The starting design is a nanobody, a single antibody domain of 124 residues, and it sits on its target mostly through its third loop, CDR3, with CDR1 holding one edge. The target is a bacterial virulence factor domain-containing protein, and the stretch used here may be only one domain of it. Structures and outcomes alike are computed, not measured: a model builds each interface, and a scoring step predicts how the edit affects binding.

Target sequence: MATYKILYWQEVPSQIKADDGVDEITLPMPPRFMERIDLLAAKRKLQHADEYLAQWKWSEEEEREGSAEDVAEAVKAELESQAEW
Starting nanobody sequence: QVQLVESGGGLVQTGDSLRLSCAASGRTSLLKSMGWFRQAPGKERELVAAISWIDGSTYYADFAKGRFTISRDNAKNMLYLRMSSLKPEDTAVYYCAAGHVPGLYDDRDMYAYWGQGTQVTVSS

Modelled complex:
């Protein structure tokens, strides 16, 4: 059993944090996700420090069977498959 | 992605100075913040200092103020921590960390990339 949460900038995920009580895993999304965040911040005029920072939010923690590493990789793959860009 | 490699740790005596280095490689152009954390045996990993990649602003934990200096060399993708007036309580594994969020956070969860750590031991 692992718990996990996802760090978002608005709708775009940037990293996953997973914890199974033995290991803690931080797994970043592929670089194109940060590139997308930078693009959207410019398009939506949210590049100023306070406005930009306000968009970063953790999801609610969820549980999933598996090790922290296996859960983080699975969540990463799911998020990659859901990206429409 | 991004790899971080620390160096410069070692055994020193109380009152000594030491400079830690962190080499960043990979897709470093997307980094917005970097910092140093430390972890002593039996304790949680705690922020030492952080630097914003956007405006160069810095943050220091209370124990580091006046003794430690964080700096970055953008051309070399290097992060440094100069530690002076070292004390036995500074003994820890020191980790380089980096992230995509430009805020100066003491929350380790905000940092996406971590080095393997370098041991600093300060004898009395």
């Amino acid at each position: 059993m692992a718990t996990y949460k996802i760090l978002y900038w608005q709708e775009v995920p940037s990293q996953i944090k997973a914890d199974d009580g033995v290991d803690e895993i931080t797994l970043p999304m592929p670089p194109r996700f940060m590139e997308r965040i930078d693009l959207l911040a410019a398009k939506r005029k949210l590049q100023h420090a306070d406005e930009y920072l306000a968009q970063w939010k953790w999801s609610e923690e969820e549980e999933r069977e598996g090790s922290a590493e296996d859960v983080a990789e699975a969540v990463k793959a799911e998020l990659e498959s859901q990206a429409e860009w | 992605q991004v790899q971080l490699v620390e160096s410069g740790g070692g055994l020193v005596q109380t009152g000594d100075s030491l400079r830690l280095s962190c080499a960043a490689s990979g897709r470093t152009s997307l980094l917005k913040s970097m910092g140093w954390f430390r972890q002593a045996p039996g304790k949680e990993r705690e922020l030492v200092a952080a630097i914003s990649w956007i405006d160069g602003s810095t943050y220091y934990a209370d124990f580091a103020k006046g003794r430690f200096t964080i700096s970055r060399d953008n051309a070399k993708n290097m992060l440094y921590l100069r530690m002076s007036s070292l004390k036995p309580e500074d003994t820890a594994v020191y980790y380089c960390a980096a992230g995509h969020v430009p805020g100066l956070y003491d929350d380790r969860d905000m940092y996406a990339y971590w080095g393997q750590g370098t041991q600093v031991t300060v004898s009395s």

Numbering simply runs along each chain as shown, so the nanobody's numbers don't follow an antibody scheme.

The nanobody's CDR1 lies along a target helix. Arg27 rests against the target's Pro31 and forms a salt bridge with its Glu35, Leu30 covers Pro31, Met34 and Glu35, and Lys32 pairs with Asp38. Nearby, the framework residue Gln1 touches Pro31 and hydrogen-bonds to the backbone of Met29. CDR3 covers the rest. Its His100 meets the target's Met34, Val101 meets Trp56, and Pro102 sits on Tyr52 and Leu53. Further along, Arg108 pairs with Glu24 but has the like-charged Lys17 close by. Asp109 bridges Lys5 and Lys17, lies against Trp58, and hydrogen-bonds through its backbone to Gln15. Met110 covers Leu7 and Trp58, and Tyr113 rests on Pro28. The target therefore offers greasy and aromatic patches with charges of both signs between them.

The first round edits CDR3 where it faces the target's Met34. As a result of H100F, affinity toward the target is predicted to be gained. His100 touches only Met34, whereas Phe100 reaches Ser14, Pro28, Met34 and Trp56. A likely reason is that phenylalanine is more hydrophobic than histidine and suits this largely greasy patch. H100F is carried forward into the parent sequence.

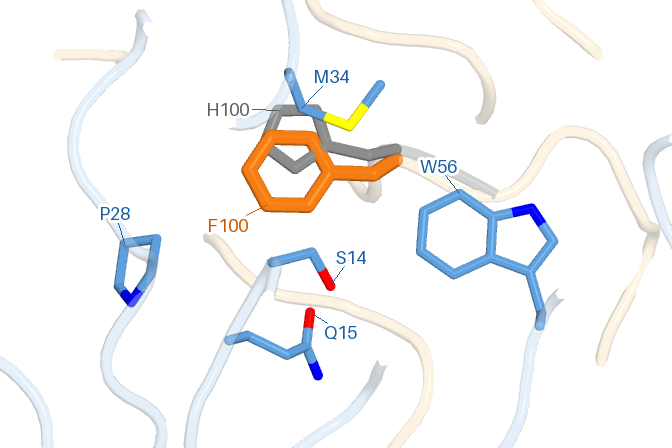
Close-up of H100F, with the old side chain in gray, the new one in orange, and the target's Ser14, Gln15, Pro28, Met34 and Trp56 in blue. In every panel, a dashed line is a polar contact in that particular model; the text counts only contacts that most of the models share.

The next round turns to position 112, near the end of CDR3, where a small alanine only grazes the target's Gln15, Thr26 and Pro28. A112Y, when placed in the parent sequence, is predicted to shift binding unfavorably, and by a large margin. The model can't place Tyr112 reliably, so there are no new contacts to read. Size is the plausible problem, since tyrosine is far bulkier than the alanine it replaces. The parent sequence keeps Ala112.

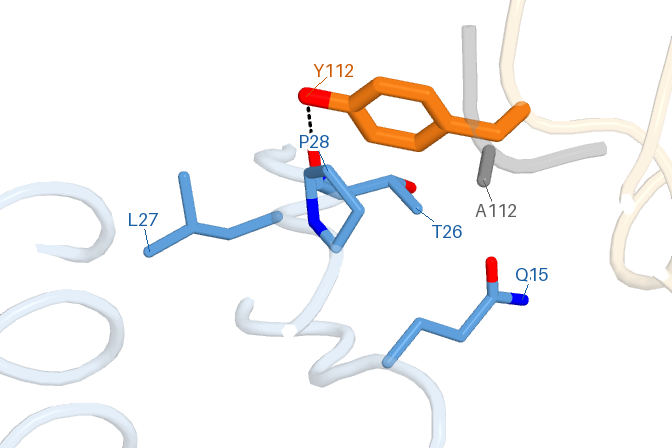
Close-up of A112Y beside the target's Gln15, Thr26, Leu27 and Pro28.

At position 27 in CDR1, arginine both touches the target's Pro31 and pairs with Glu35. In silico, the R27P variant's affinity is about on par with the parent sequence. Pro27 gives up the salt bridge and keeps only a light touch on Pro31. The prediction seems to put little weight on this charge pair, perhaps because the rest of the interface holds without it. Arg27 stays.

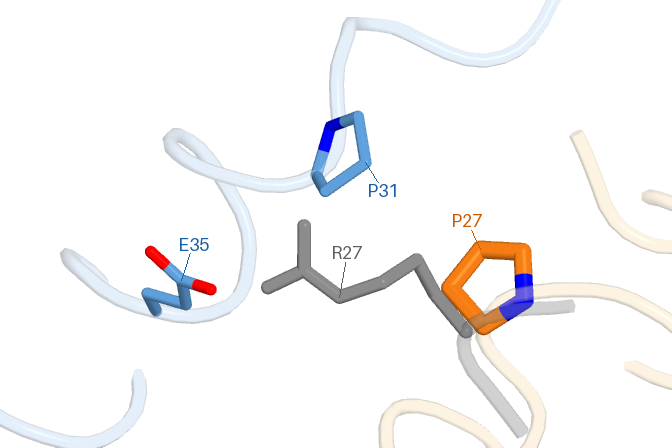
Close-up of R27P beside the target's Pro31 and Glu35.

The following round pairs an edit at the same CDR1 position with one at the far end of CDR3. Under R27G + Y113D, binding to the target is predicted to be far worse. Arg27 has its contacts with Pro31 and Glu35, and Tyr113 rests on Pro28; neither replacement is placed with any certainty. Aspartate swaps an aromatic surface for a charge beside a proline, which may well hurt. Still, the two edits arrive together, and losing the arginine to proline is tolerated while losing it to glycine is never tried alone, so the blame can't be divided. Neither edit is kept.

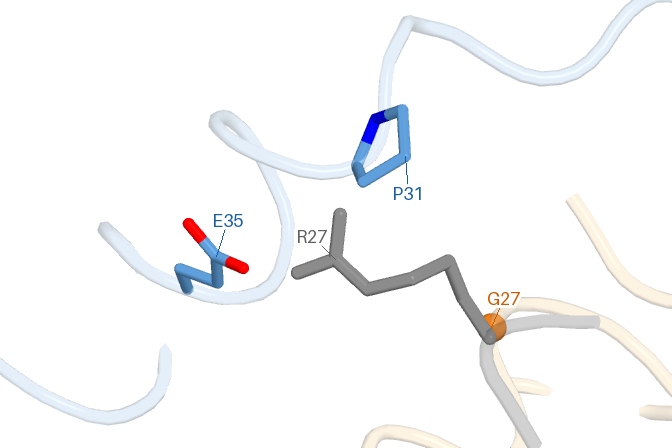
Close-up of R27G, laid onto the earlier design's pose, beside the target's Pro31 and Glu35.

Now the acidic residue in the middle of the CDR3 contact. Summary for D109L: a large predicted setback. Asp109 bridges the target's Lys5 and Lys17, lies against Lys17 and Trp58, and hydrogen-bonds through its backbone to Gln15. Leu109 has no dependable position in the model. Leucine carries no charge to answer two lysines, and that is probably a large part of the loss. Asp109 remains in the parent sequence.

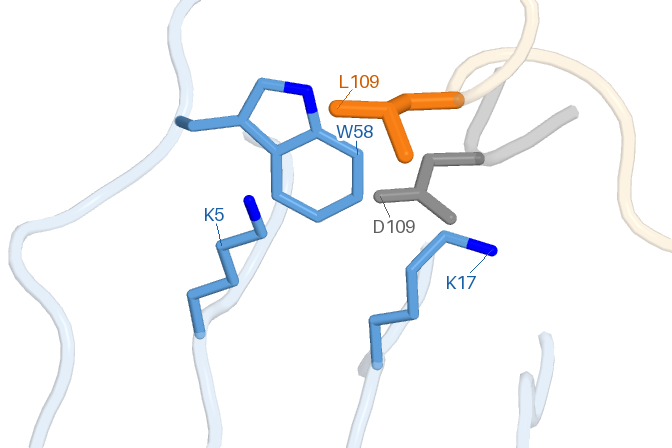
Close-up of D109L beside the target's Lys5, Lys17 and Trp58.

The next edit returns to position 100, now a phenylalanine. Versus the parent sequence, F100L is predicted to bind far worse. Phe100 touches Ser14, Pro28, Met34 and Trp56, while Leu100 holds no lasting contact with the target. The salt bridge between the nanobody's Arg27 and the target's Glu35 disappears too. Leucine is greasy but smaller and not aromatic, so hydrophobicity alone seems not to be enough here. Phe100 stays.

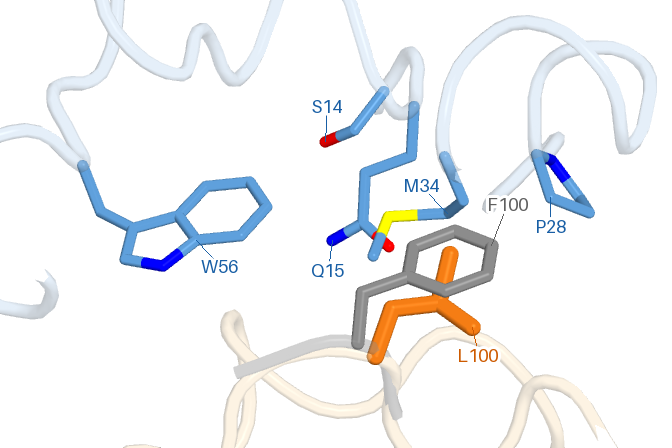
Close-up of F100L beside the target's Ser14, Gln15, Pro28, Met34 and Trp56.

Gly103 sits in CDR3 just after Pro102 and brushes the target's Leu53. As a result of G103L, affinity toward the target is predicted to be largely lost. That is surprising from the contacts alone, because Leu103 lies more firmly against Leu53 than the glycine does. The listed contacts don't explain the drop; perhaps the loop has little room for a side chain this large. The glycine is retained.

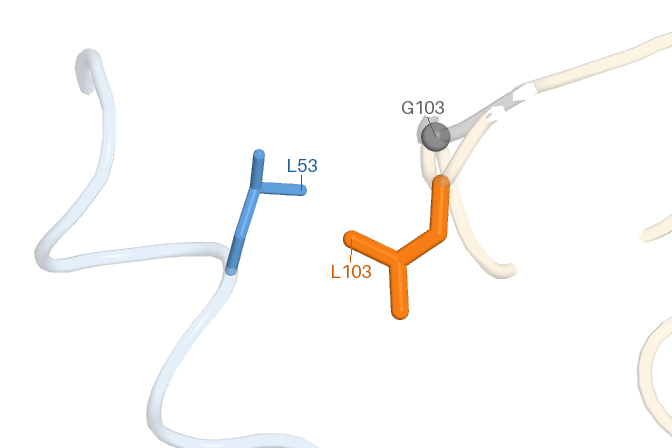
Close-up of G103L beside the target's Leu53.

Two neighbors at the end of CDR3 change together in the next round. A112S + Y113W, when placed in the parent sequence, is predicted to shift binding strongly in the wrong direction. Before the edits, Ala112 skims Gln15, Thr26 and Pro28, and Tyr113 rests on Pro28. Afterward, the model settles on no trustworthy position for either. Serine adds polarity and tryptophan adds bulk, and either could disturb a close fit, but nothing here separates them. The parent sequence is unchanged.

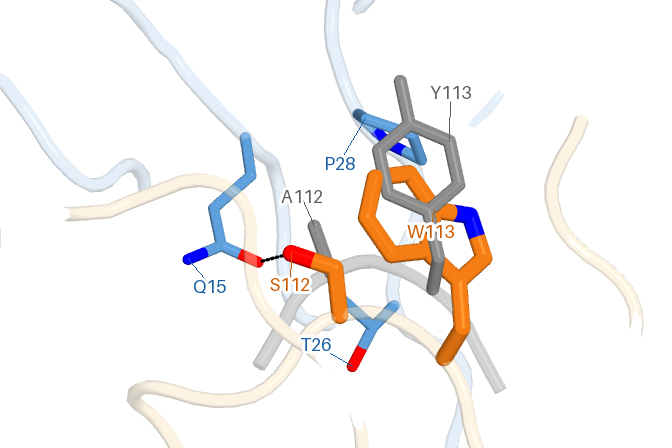
Close-up of A112S + Y113W beside the target's Gln15, Thr26 and Pro28.

Position 27 comes up again, this time with a large aromatic. In silico, the R27W variant's affinity declines relative to the parent sequence. Trp27 still rests on the target's Pro31, and the nanobody's Leu30 picks up contact with Glu35, but the salt bridge to Glu35 is gone. Losing that bridge can't be the whole story, because R27P loses it as well at almost no predicted cost. The bulk of tryptophan is a more plausible culprit, though the contacts don't prove it. Arg27 holds its place.

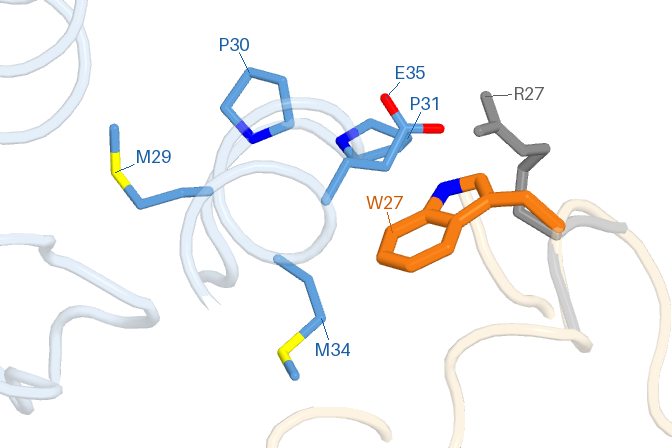
Close-up of R27W beside the target's Met29, Pro30, Pro31, Met34 and Glu35.

The other charged residue of CDR1, Lys32, pairs with the target's Asp38. Under K32R, binding to the target is predicted to be worse. Arg32 keeps the positive charge and the same salt bridge, so the contact list offers no explanation. Arginine's larger head group may fit less well at this spot, but that is a guess from size alone. Lys32 is kept.

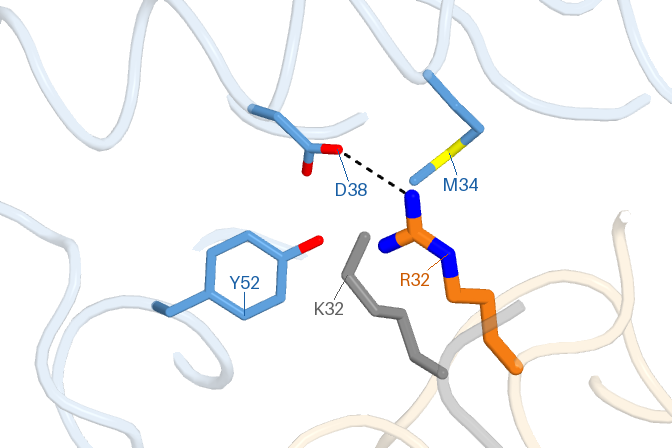
Close-up of K32R beside the target's Met34, Asp38 and Tyr52.

The next round enlarges two greasy residues, one in each loop. Summary for L30Y + V101W: a large predicted setback. In the parent sequence, Leu30 of CDR1 covers the target's Pro31 and Met34, and Val101 of CDR3 sits on Trp56. Neither Tyr30 nor Trp101 is placed reliably. Both new side chains are bulkier, so crowding is a fair inference, but the round can't say which position objects. Leu30 and Val101 both stay.

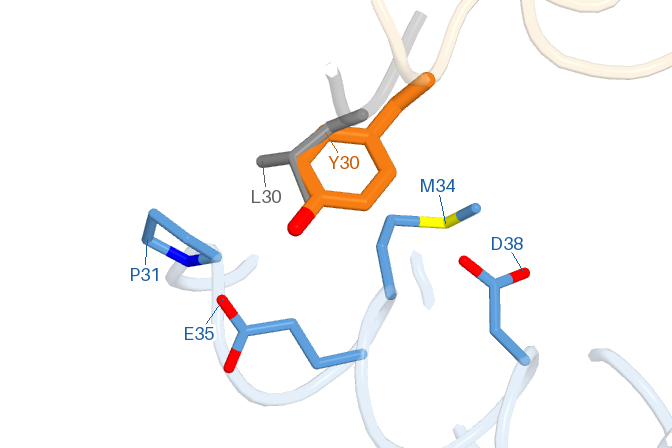
Close-up of L30Y beside the target's Pro31, Met34, Glu35 and Asp38.

Position 32 is then tried without any charge. Versus the parent sequence, K32V is predicted to bind far worse. Lys32 forms a salt bridge with Asp38, whereas valine can't form one, and the model gives Val32 no firm position. The missing positive charge probably matters, as the drop is larger than with K32R, which keeps it. Lysine remains.

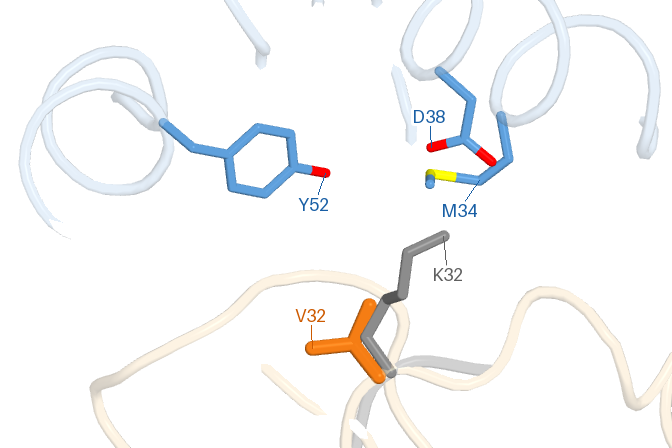
Close-up of K32V, laid onto the earlier design's pose, beside the target's Met34, Asp38 and Tyr52.

Two CDR3 positions already seen singly, 103 and 109, now change at once. As a result of G103L + D109S, affinity toward the target is predicted to fall sharply. Gly103 starts with its light touch on Leu53, and Asp109 with its bridges to Lys5 and Lys17; neither replacement has a dependable pose. Serine is polar but uncharged, so it can't replace the salt bridges. G103L does badly alone, however, so the share owed to D109S stays unknown. Both original residues are kept.

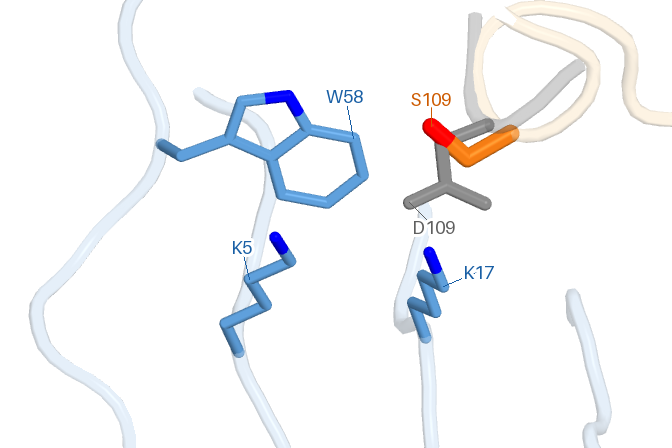
Close-up of D109S beside the target's Lys5, Lys17 and Trp58.

The next round keeps the acid at 109 but lengthens it, and trims the tyrosine at 113. D109E + Y113S, when placed in the parent sequence, is predicted to shift binding unfavorably. Glu109 holds Lys5 and Trp58 but loses Lys17 and the backbone hydrogen bond to Gln15, and Ser113 no longer meets Pro28 in any lasting way. The whole pose moves. Val101 gains Leu7, Met110 gains Trp56, and the backbone of Tyr111 hydrogen-bonds to Lys17, while Arg27 loses both Pro31 and Glu35 and Leu30 loses Pro31. The new contacts seem not to repay the lost ones, and the two edits can't be told apart. The parent sequence carries on as before.

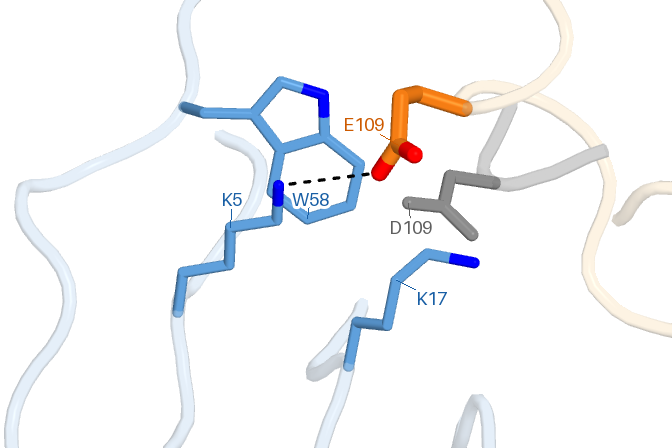
Close-up of D109E beside the target's Lys5, Lys17 and Trp58.

Another pair follows in CDR3, at Leu104, which has no lasting contact with the target, and at Ala112. In silico, the affinity of the L104F + A112V variant improves over the parent sequence. Phe104 now skims the target's Leu53 and Trp56, and Val112 sits properly against Gln15, Thr26 and Pro28, where the alanine only grazed them. Valine adds a little greasy surface without the bulk of tyrosine, which may be why this position accepts it. The gain belongs to the pair, since neither edit is tested alone. Both are carried forward.

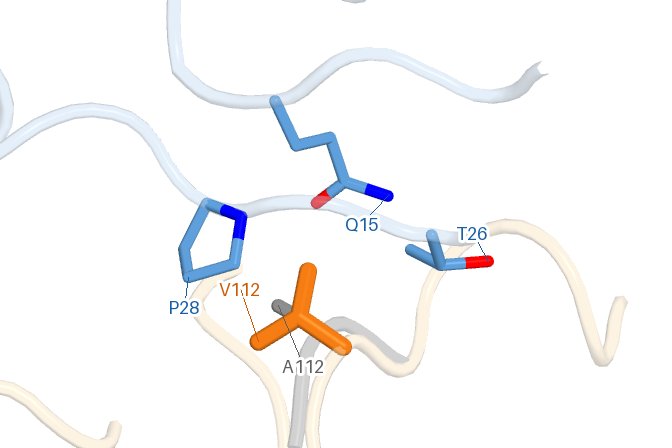
Close-up of A112V beside the target's Gln15, Thr26 and Pro28.

Gly99 sits at the start of the CDR3 contact region, beside Phe100, and makes no lasting contact of its own. Under G99S, binding to the target is predicted to be better. Ser99 doesn't touch the target either. The changes lie elsewhere: Asp109 gives up its backbone hydrogen bond to Gln15 and its salt bridge with Lys17, while the backbone of Met110 takes up a hydrogen bond to Gln15. On balance, these contacts don't account for a gain, so the cause stays open. G99S joins the parent sequence.

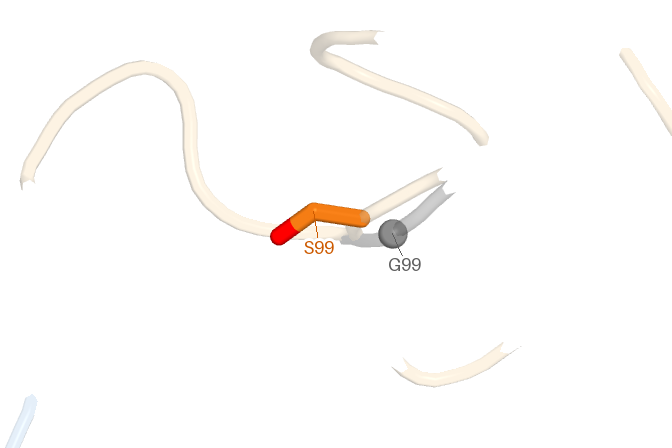
Close-up of G99S, with no target residue near enough to be drawn.

The next round edits the neighbors Pro102 and Gly103. Summary for P102V + G103S: a large predicted setback. Pro102 rests on the target's Tyr52 and Leu53, and Gly103 brushes Leu53, but the model places neither Val102 nor Ser103 with any assurance. Position 103 already does poorly with leucine, so even a small added side chain may be unwelcome there. Losing the proline could matter just as much. Neither edit is kept.

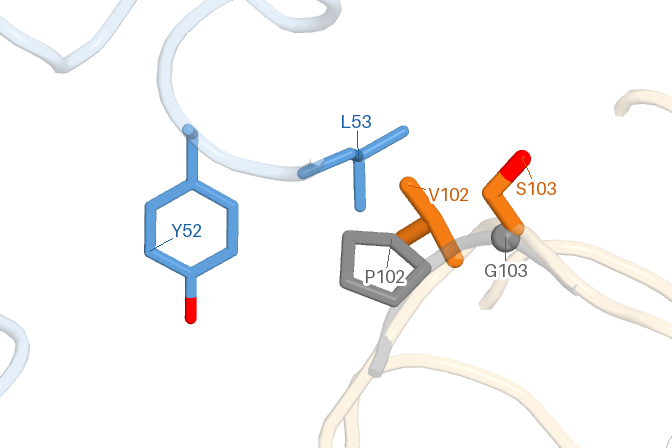
Close-up of P102V + G103S beside the target's Tyr52 and Leu53.

Tyr105 lies in CDR3 but makes no lasting contact with the target. Versus the parent sequence, Y105F is predicted to bind about equally well. Phe105 makes no lasting contact either. The edit removes only a hydroxyl group, and one that isn't meeting the target, so a flat result is reasonable. Tyr105 stays.

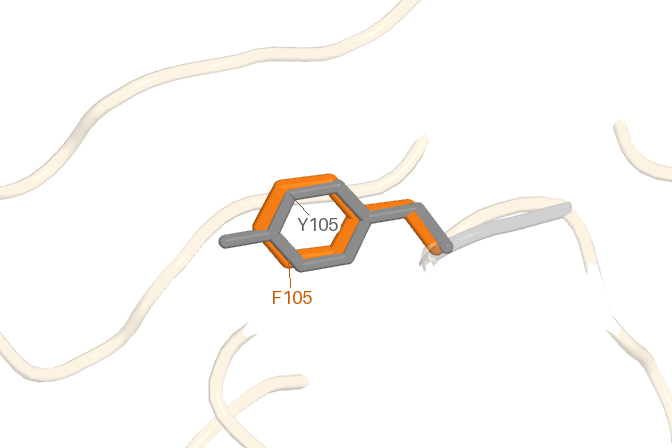
Close-up of Y105F, with no target residue near enough to be drawn.

The same edit then returns with a partner in CDR1. As a result of S33A + Y105F, affinity toward the target is predicted to be neither gained nor lost to any real degree. Ser33 and Tyr105 both lack lasting contact with the target, and so do their replacements. Two hydroxyls go from places that don't face the target, which fits the lack of effect. The parent sequence stands.

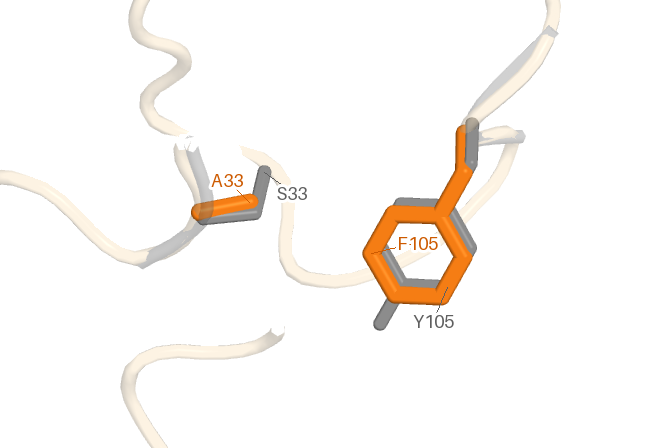
Close-up of S33A + Y105F, with no target residue near enough to be drawn.

The best design overall is therefore the starting nanobody with H100F, L104F, A112V and G99S, and it is predicted to bind far better than the start.

Final nanobody sequence: QVQLVESGGGLVQTGDSLRLSCAASGRTSLLKSMGWFRQAPGKERELVAAISWIDGSTYYADFAKGRFTISRDNAKNMLYLRMSSLKPEDTAVYYCAASFVPGFYDDRDMYVYWGQGTQVTVSS

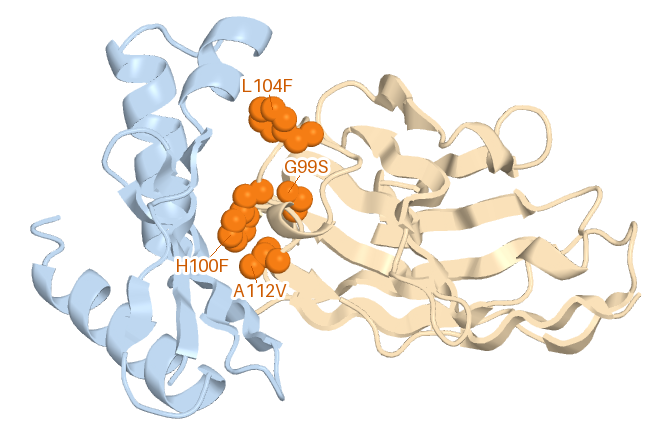
The whole final complex, with the target in pale blue, the nanobody in pale orange, and the side chains that differ from the start as orange spheres.

What does this target want from a binder? The predictions favor a large aromatic at position 100, where phenylalanine meets Ser14, Pro28, Met34 and Trp56; it outranks both histidine and leucine. They favor aspartate at 109, facing Lys5, Lys17 and Trp58. Leucine fails there, and serine and glutamate fail in company with other edits, so the case against those two is weaker. At 32 they favor lysine opposite Asp38, with arginine worse and valine much worse.

Position 112 appears to want something small and greasy against Gln15, Thr26 and Pro28. Valine does well alongside L104F, tyrosine is too much, and serine is seen only in a failing pair. Glycine looks best left at 103, and Pro102 is worth keeping against Tyr52 and Leu53, though it is tested only together with 103. Leu30, Val101 and Tyr113 also cover greasy target surface, and every round that changes them does worse, but always with a second edit present.

Position 27 is more forgiving: proline is tolerated, tryptophan is not. Positions 33 and 105 look free to vary, at least by losing a hydroxyl. The things to avoid are bulk where the fit is close, and the loss of charge opposite the target's lysines at 5 and 17 or its Asp38. G99S is a useful reminder that a predicted gain can come from a residue that never touches the target, for reasons the contacts don't show.